Researcher: The target is a PqqD family protein from Faecalibacterium prausnitzii: MYRLSQDVIVKQRGGIYFGLNMKTGTTYEMNESQFDIVSFFKNDYHSKDELLTYLTSIYDVTSKEIEAEVDFTLNESVSVGLLIEKIAN

The starting binder is an antibody Fv: VH: QVQLVQSGAEVKKPGASVKVSCKASGYISFGQGINWVRQAPGQGLEWMGNILIGKPRTNYNEKFKNRVTMTRDTSTSTVYMELSSLRSEDTAVYYCARPEGTFLVYWGQGTLVTVSS VL: DIVMTQSPDSLAVSLGERATINCKSSQSLYDSYYNKNALTWYQQKPGQPPKLLIYWASTRASGVPDRFSGSGSGTDFTLTISSLQAEDVAVYYCQNVYDRPLTFGGGTKVEIK

The predicted pose of the binder on its target:
């Protein structure tokens, strides 16, 4: 289960996609799919499976084709404080 | 590192169409845009537009008045640029380029398209 | 469209001397979220694709020698080659990466005097 950090806002302008930590001023540069991934978690906790279902609905890809990139993006986003991970009981 | 390999040079008559391919040698993120930039002989660089790998989202430079169509095949990491109703002033080298963010870091070798009678 | 204007169109500089290339944009390229200017510099040698030199107006790309530097902000930007070398003979382009279309300057040809 993942959620966007409450300190982070996500923005896009003219093909530039980024997050901003409002407490630290840290910026997070990203591509469009990374932006879609982190934005999916903006308002609540969601699972990776829910994310994959969403991404395959808006991209011409299968979950199998993108799962490795999604895993990497989720792990990196938690590592840098963009997303918060909560283990389901 | 990832290389972008483009299709070979083409000679076309005015009014014809040309379709240039650009294939990545490795994995490209499904969220990456592939950009097309052209350069007429002895002239500067001109941004034509881009296409996302993962979906048919395109952004075209309005100058091309819907003469340009960009398509993709995500299974082969290949994008295509088709320019129709060719004119002599469309004679140029056509480059594909992959950004890191918005900065065009990886460039194909270029494809010369010659439009002549 | 953001218009990018480079000057001069061509520049002849003696080996070891400083080359200075100017680029102006028709509107500000300052991004308040990044606190940086969305401007890129490229080097292009004959028969080759462009090579990225500088991004965010002043950050050198990997492998670019220290003699290349970018400066400026807002609408006025400069690429400086502090000590010109033979391999620096090329055409240099600035590019707007603030908003689409991602327009280029007209180029500046640098030659050895």
């Amino acid at each position: 289960m993942y959620r966007l950090s409450q300190d982070v806002i996500v923005k896009q302008r003219g093909g530039i996609y980024f997050g901003l930590n409002m407490k630290t001023g840290t910026t997070y540069e990203m591509n469009e799919s990374q932006f879609d991934i982190v934005s999916f978690f903006k308002n609540d906790y969601h699972s990776k499976d829910e994310l994959l279902t969403y991404l395959t609905s808006i991209y011409d890809v299968t979950s199998k084709e993108i799962e490795a990139e999604v895993d990497f993006t989720l792990n990196e986003s938690v590592s840098v404080g963009l997303l918060i991970e909560k283990i389901a009981n | 590192q990832v290389q972008l390999v483009q299709s070979g040079a083409e000679v076309k008559k005015p009014g014809a169409s040309v379709k240039v391919s650009c294939k990545a040698s490795g994995y490209i993120s499904f969220g990456q845009g592939i950009n097309w930039v052209r350069q007429a002989p002895g002239q500067g660089l001109e941004w034509m537009g881009n296409i996302l790998i993962g979906k048919p989202r395109t952004n075209y430079n309005e100058k091309f008045k819907n003469r340009v169509t960009m398509t993709r095949d995500t299974s082969t990491s290949t994008v295509y640029m088709e320019l129709s109703s060719l004119r002599s002033e469309d004679t140029a080298v056509y480059y594909c380029a992959r950004p890191e963010g918005t900065f065009l870091v990886y460039w194909g070798q270029g494809t010369l398209v010659t439009v002549s009678s | 469209d953001i218009v990018m204007t480079q000057s001069p169109d061509s520049l002849a500089v003696s080996l070891g001397e400083r080359a200075t290339i100017n680029c102006k944009s028709s509107q500000s390229l300052y991004d308040s979220y990044y606190n940086k200017n969305a401007l890129t510099w490229y080097q292009q040698k004959p028969g080759q694709p462009p090579k990225l030199l500088i991004y965010w107006a002043s950050t050198r790309a990997s492998g670019v020698p220290d003699r290349f530097s970018g400066s400026g902000s807002g609408t006025d930007f400069t690429l400086t080659i502090s000590s010109l070398q033979a391999e620096d003979v090329a055409v240099y382009y600035c590019q707007n990466v603030y908003d689409r279309p991602l327009t280029f300057g007209g180029g500046t040809k640098v030659e050895i005097k």

Where do they meet?

Modeller: The site spans a helical face of the target, including Glu32, Tyr59 and Glu69, and strands carrying Arg13, Ile16 and Phe18. Binder residues are labelled heavy or light, and the rest are the target's. Numbering runs sequentially along each chain. All structures and outcomes here are computed, not measured.

Researcher: Heavy Phe30 rests against Ser33, Tyr59, Ile66 and Glu69. What is the expected affinity change for F30H?

Modeller: A large decrease. The variant has no reliable pose, perhaps because histidine is too polar for this partly hydrophobic patch.

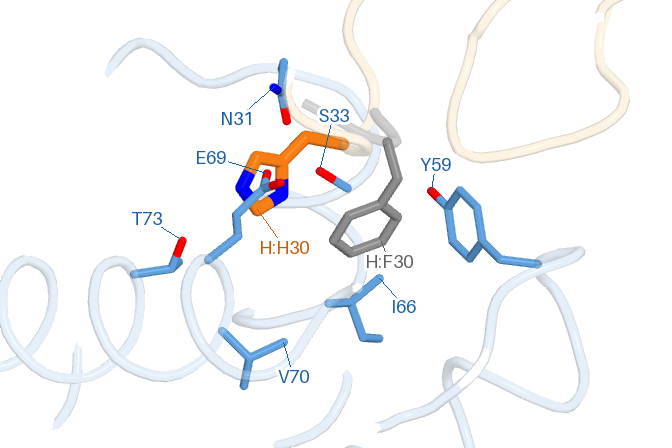
Heavy F30H overlaid on the earlier pose near Tyr59, Ile66 and Glu69, with the old side chain gray, the new orange and target residues blue. The close-ups each come from a single predicted structure, whose polar contacts are dashed; the text follows the consensus of the predictions, so the two can differ.

Researcher: If heavy F30N were the only edit, at that same patch, would binding remain the same?

Modeller: No, it is predicted to decrease. The pose is uncertain, and asparagine probably cannot replace the ring's nonpolar surface.

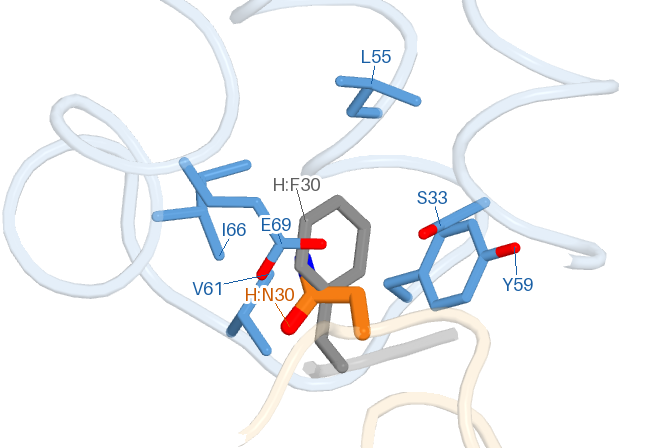
Heavy F30N overlaid on the earlier pose near Leu55, Tyr59 and Ile66.

Researcher: Light Asp31 forms a salt bridge with Arg13. Is D31R expected to keep, gain or lose binding?

Modeller: Likely to lose it. No clear pose emerges, and repulsion between the arginines is a plausible cause.

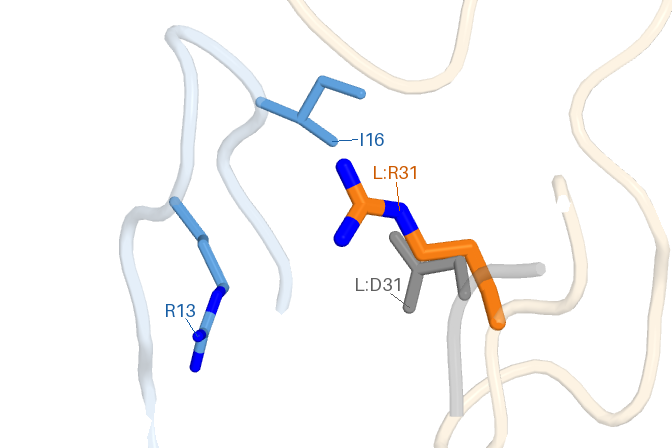
Light D31R with Arg13 and Ile16.

Researcher: The backbone of heavy Gly31 hydrogen-bonds to Ser33. What change is expected from G31Q?

Modeller: A large drop in affinity, with no dependable pose. There may be no room for a side chain.

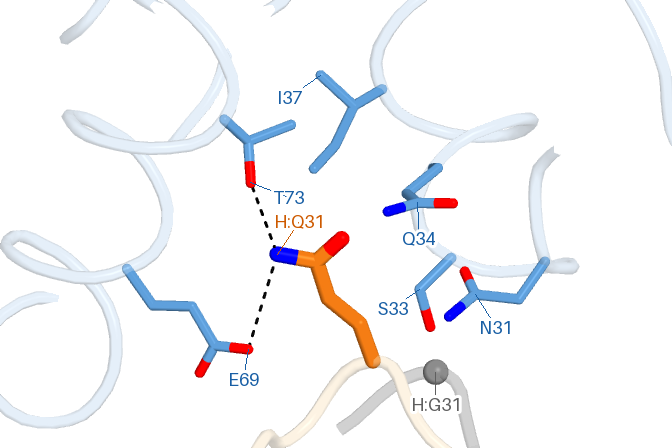
Heavy G31Q with Asn31, Ser33 and Gln34.

Researcher: Heavy Ser29 hydrogen-bonds to Asn31 and Glu69, while heavy Arg57 lies against Glu32 in a salt bridge. With S29L and R57L together, would binding stay the same?

Modeller: No, predicted binding falls sharply, and the placement is uncertain. Both edits remove polar interactions, so either or both could be responsible.

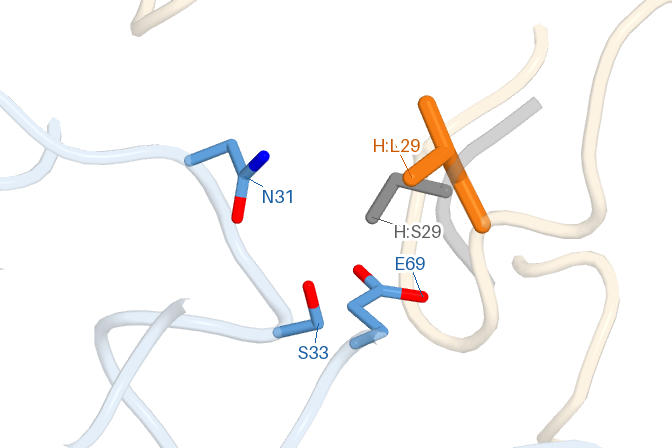
Heavy S29L with Asn31, Ser33 and Glu69.

Researcher: Would heavy S29I alone, replacing that hydrogen-bonding serine, keep, gain or lose binding?

Modeller: It is likely to lose a great deal. The pose is unresolved, but isoleucine presumably puts nonpolar bulk where a small hydroxyl fits.

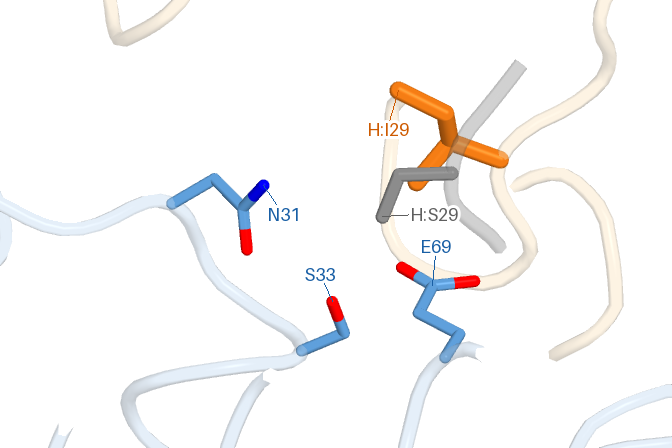
Heavy S29I with Asn31, Ser33 and Glu69.

Researcher: Back at heavy Gly31, beside Ser33, what is the expected affinity change for G31S?

Modeller: A large decrease, without a trustworthy pose. Even a small side chain is costly, suggesting tight space or a backbone shape that favors glycine.

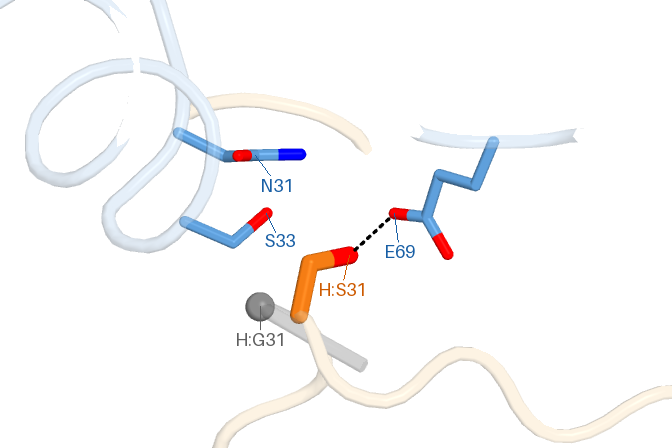
Heavy G31S with Asn31, Ser33 and Glu69.

Researcher: Heavy Tyr27 leans on Glu69 and hydrogen-bonds to it. If Y27K were the only difference, would binding remain the same?

Modeller: No, it is predicted to decrease. Lysine makes no lasting target contact, so an opposite charge alone apparently cannot replace the tyrosine's fit.

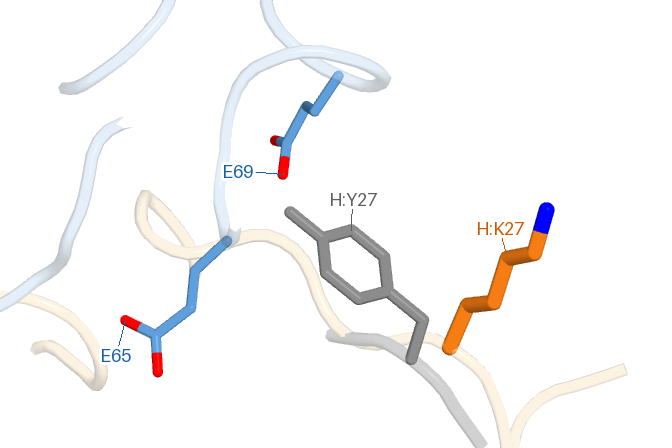
Heavy Y27K with Glu65 and Glu69.

Researcher: Heavy Arg57 pairs with Glu32. Should R57Y keep, gain or lose binding?

Modeller: It is likely to lose binding. The variant has no settled pose, and the missing positive charge is a reasonable explanation.

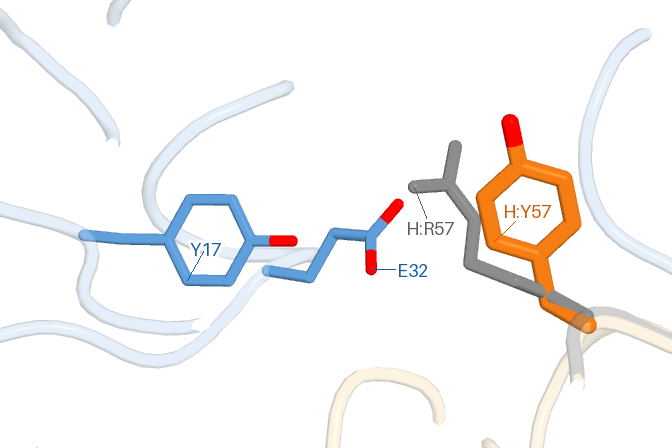
Heavy R57Y with Tyr17 and Glu32.

Researcher: What is expected from heavy G31D, at the glycine bonded to Ser33?

Modeller: A large affinity decrease, with an uncertain pose. Glutamine, serine and aspartate fare alike, which points to the loss of glycine itself more than to charge.

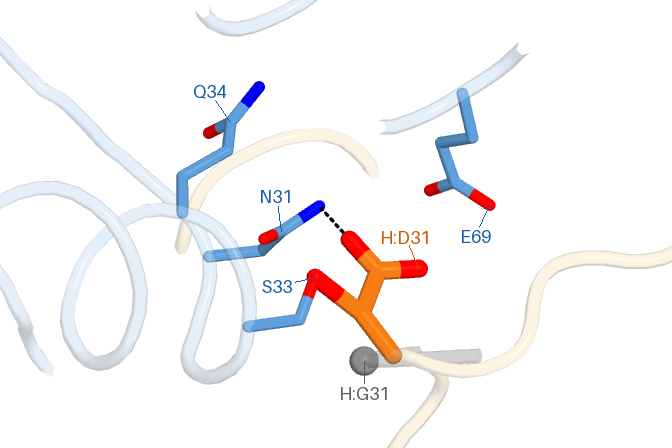
Heavy G31D with Asn31, Ser33 and Glu69.

Researcher: If heavy S29Y replaced the serine bonded to Asn31 and Glu69, would binding be unchanged?

Modeller: No, computed binding decreases, though less than with isoleucine. No firm pose emerges. Tyrosine retains a hydroxyl, but probably holds it too far out.

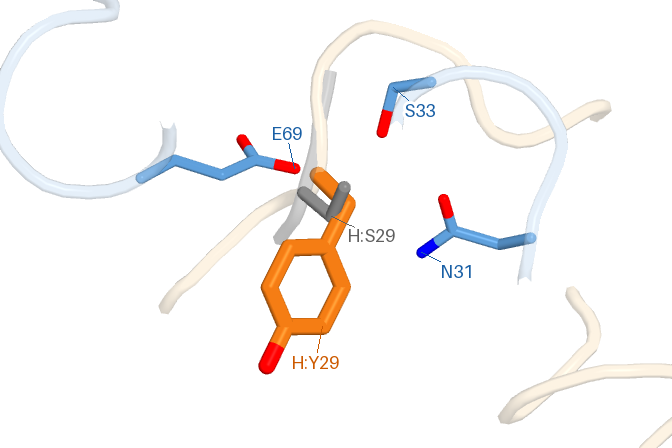
Heavy S29Y with Asn31, Ser33 and Glu69.

Researcher: Light Tyr33 sits against Lys11, Phe18 and Leu20. Does Y33Q keep, gain or lose binding?

Modeller: Likely to keep it. Glutamine only grazes Ile9, Lys11 and Leu20, while light Trp56 gains contact with Ile16, possibly compensating. The starting design remains the incumbent, the best so far.

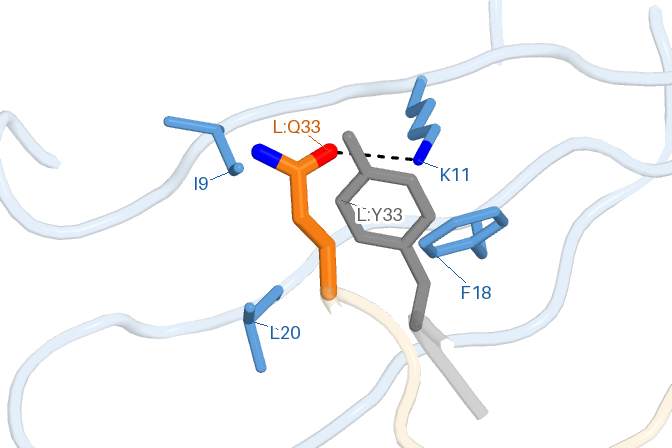
Light Y33Q with Ile9, Lys11, Phe18 and Leu20.

Researcher: Heavy Thr102 touches Ile16. What is the expected affinity change for T102Y?

Modeller: An increase. Tyrosine packs against Ile16 and Glu29 and hydrogen-bonds to the backbone of Tyr17. Its longer reach seems to bring a hydroxyl to the target's strand. This variant becomes the incumbent.

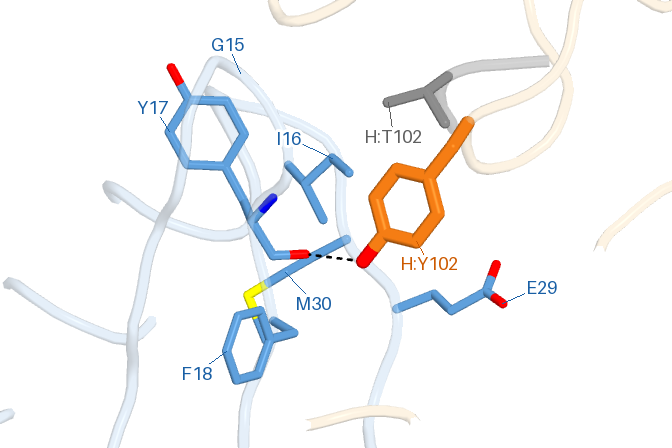
Heavy T102Y with Ile16, Tyr17 and Glu29.

Researcher: Heavy Tyr27 and the backbone of heavy Phe30 both now bond to Glu69, with the phenyl ring still in its patch. With Y27N and F30I together, would binding remain the same?

Modeller: No, it is predicted to fall steeply, leaving no reliable pose. Losing aromatic packing may explain it, but the edits' effects cannot be separated.

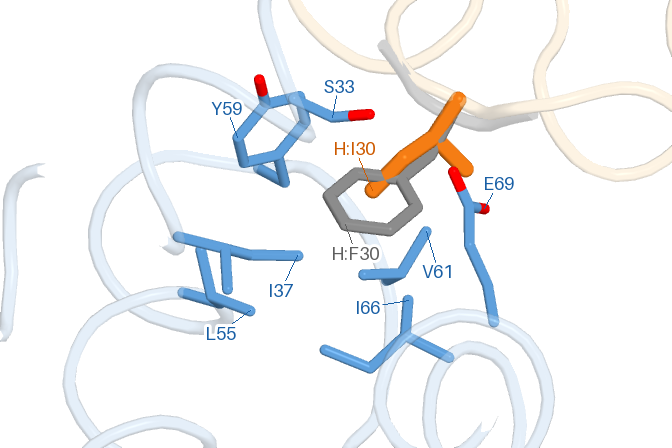
Heavy F30I with Tyr59, Ile66 and Glu69.

Researcher: Light D31L replaces the aspartate paired with Arg13. Is it expected to keep, gain or lose binding?

Modeller: Likely to keep it. Leucine packs against Arg13, light Tyr98 trades its backbone hydrogen bond to Arg13 for a side-chain one, and heavy Tyr102 bonds to the Met30 backbone. Light Tyr34 loses touch with Glu29. The salt bridge thus looks replaceable, and the cost of D31R may reflect its positive charge. The incumbent keeps aspartate.

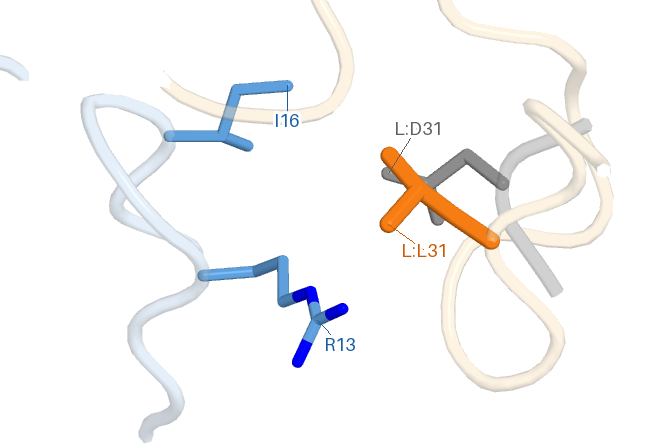
Light D31L with Arg13 and Ile16.

Researcher: Heavy Tyr102 contacts Ile16 and Glu29 and bonds to the Tyr17 backbone. What affinity change is expected for Y102F?

Modeller: A decrease. Phenylalanine preserves the packing but loses the hydrogen bond, and although light Tyr34 picks one up to that backbone, it apparently does not compensate. Only the hydroxyl is removed, which argues that it matters. Tyrosine stays.

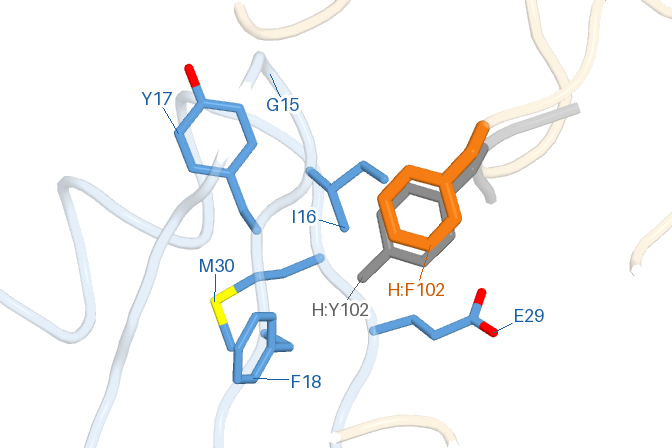
Heavy Y102F with Ile16, Tyr17 and Glu29.

Researcher: Heavy Arg57 pairs with Glu32, and light Tyr34 touches Phe18, Thr27 and Glu29. If heavy R57K and light Y34L were the only differences from the incumbent, would binding remain the same?

Modeller: No, it is predicted to increase. Lysine retains the packing and salt bridge with Glu32, while leucine contacts Phe18 and Thr27. Light Lys36 gains a salt bridge with Glu29, heavy Tyr102 bonds to the Met30 backbone, and light Asp31 packs against Arg13, though heavy Phe30 loses its backbone bond to Glu69. The smaller leucine may open access to Glu29, but neither edit can be credited alone. Both are carried forward.

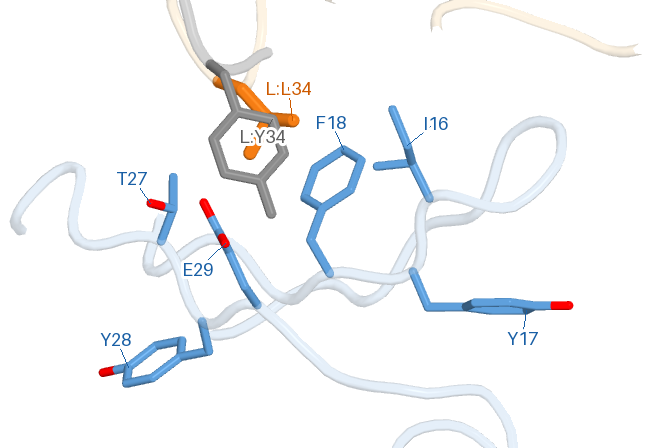
Light Y34L with Phe18, Thr27 and Glu29.

Researcher: Heavy Gly54 shares a backbone-to-backbone hydrogen bond with Asp60. Should G54Y keep, gain or lose binding?

Modeller: It is likely to gain binding. The bond survives, and the ring lies against Val61. Heavy Phe30 reaches Leu55 and Val70 and recovers its bond to Glu69. Meanwhile, heavy Tyr27 stops packing against Glu69, heavy Ser29 loses its bond to Asn31, and heavy Gly31 its bond to Ser33. The added hydrophobic contact plausibly outweighs those losses, and the edit is kept.

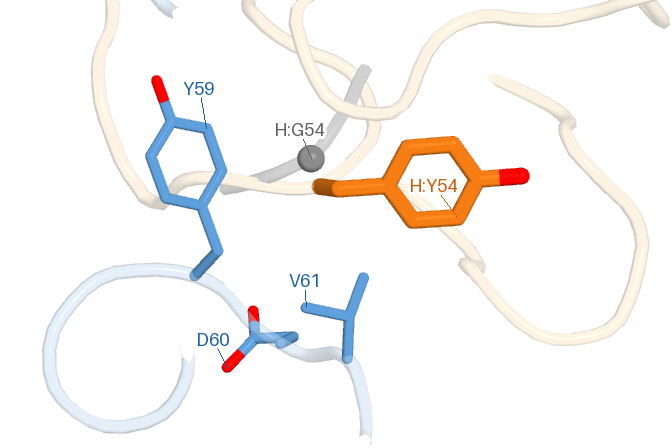
Heavy G54Y with Tyr59, Asp60 and Val61.

Researcher: Which design is best overall?

Modeller: The one carrying heavy G54Y, R57K and T102Y with light Y34L. Its predicted binding is far better than the starting design's, and its interface is modelled with confidence.

Its sequence is: VH: QVQLVQSGAEVKKPGASVKVSCKASGYISFGQGINWVRQAPGQGLEWMGNILIYKPKTNYNEKFKNRVTMTRDTSTSTVYMELSSLRSEDTAVYYCARPEGYFLVYWGQGTLVTVSS VL: DIVMTQSPDSLAVSLGERATINCKSSQSLYDSYLNKNALTWYQQKPGQPPKLLIYWASTRASGVPDRFSGSGSGTDFTLTISSLQAEDVAVYYCQNVYDRPLTFGGGTKVEIK

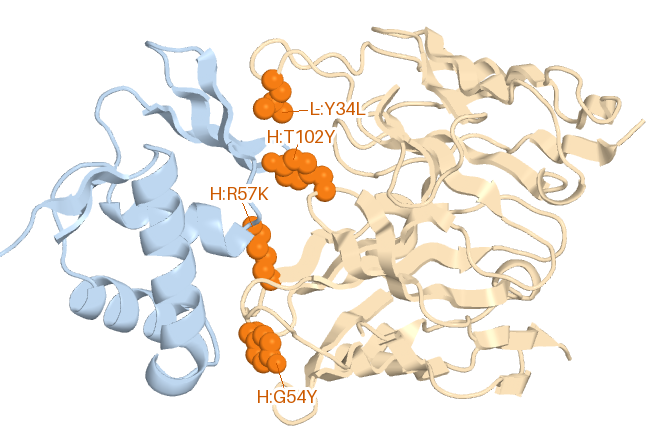
The final complex, with the target pale blue, the binder pale orange and side chains that differ from the start as orange spheres.

Researcher: What does this target want from a binder?

Modeller: On the helical face, the predictions favor phenylalanine at heavy 30 against the hydrophobic patch, glycine at heavy 31, and heavy Tyr27 and heavy Ser29 hydrogen-bonding to Glu69. They favor a positive charge at heavy 57 for Glu32, alongside the unedited salt bridges of heavy Lys55 and heavy Arg72, and a tyrosine at heavy 54 to cover Val61.

On the strands, they favor tyrosine at heavy 102, whose hydroxyl reaches the target's backbone. Leucine at light 34 fits against Phe18, though its support comes only in combination with heavy R57K. There is more latitude at light 33, which accepts glutamine, and light 31, which accepts leucine.

The predictions argue against a side chain at heavy 31, bulk at heavy 29, polar replacements at heavy 30, lysine at heavy 27, removing the hydroxyl at heavy 102, and placing a positive charge opposite Arg13.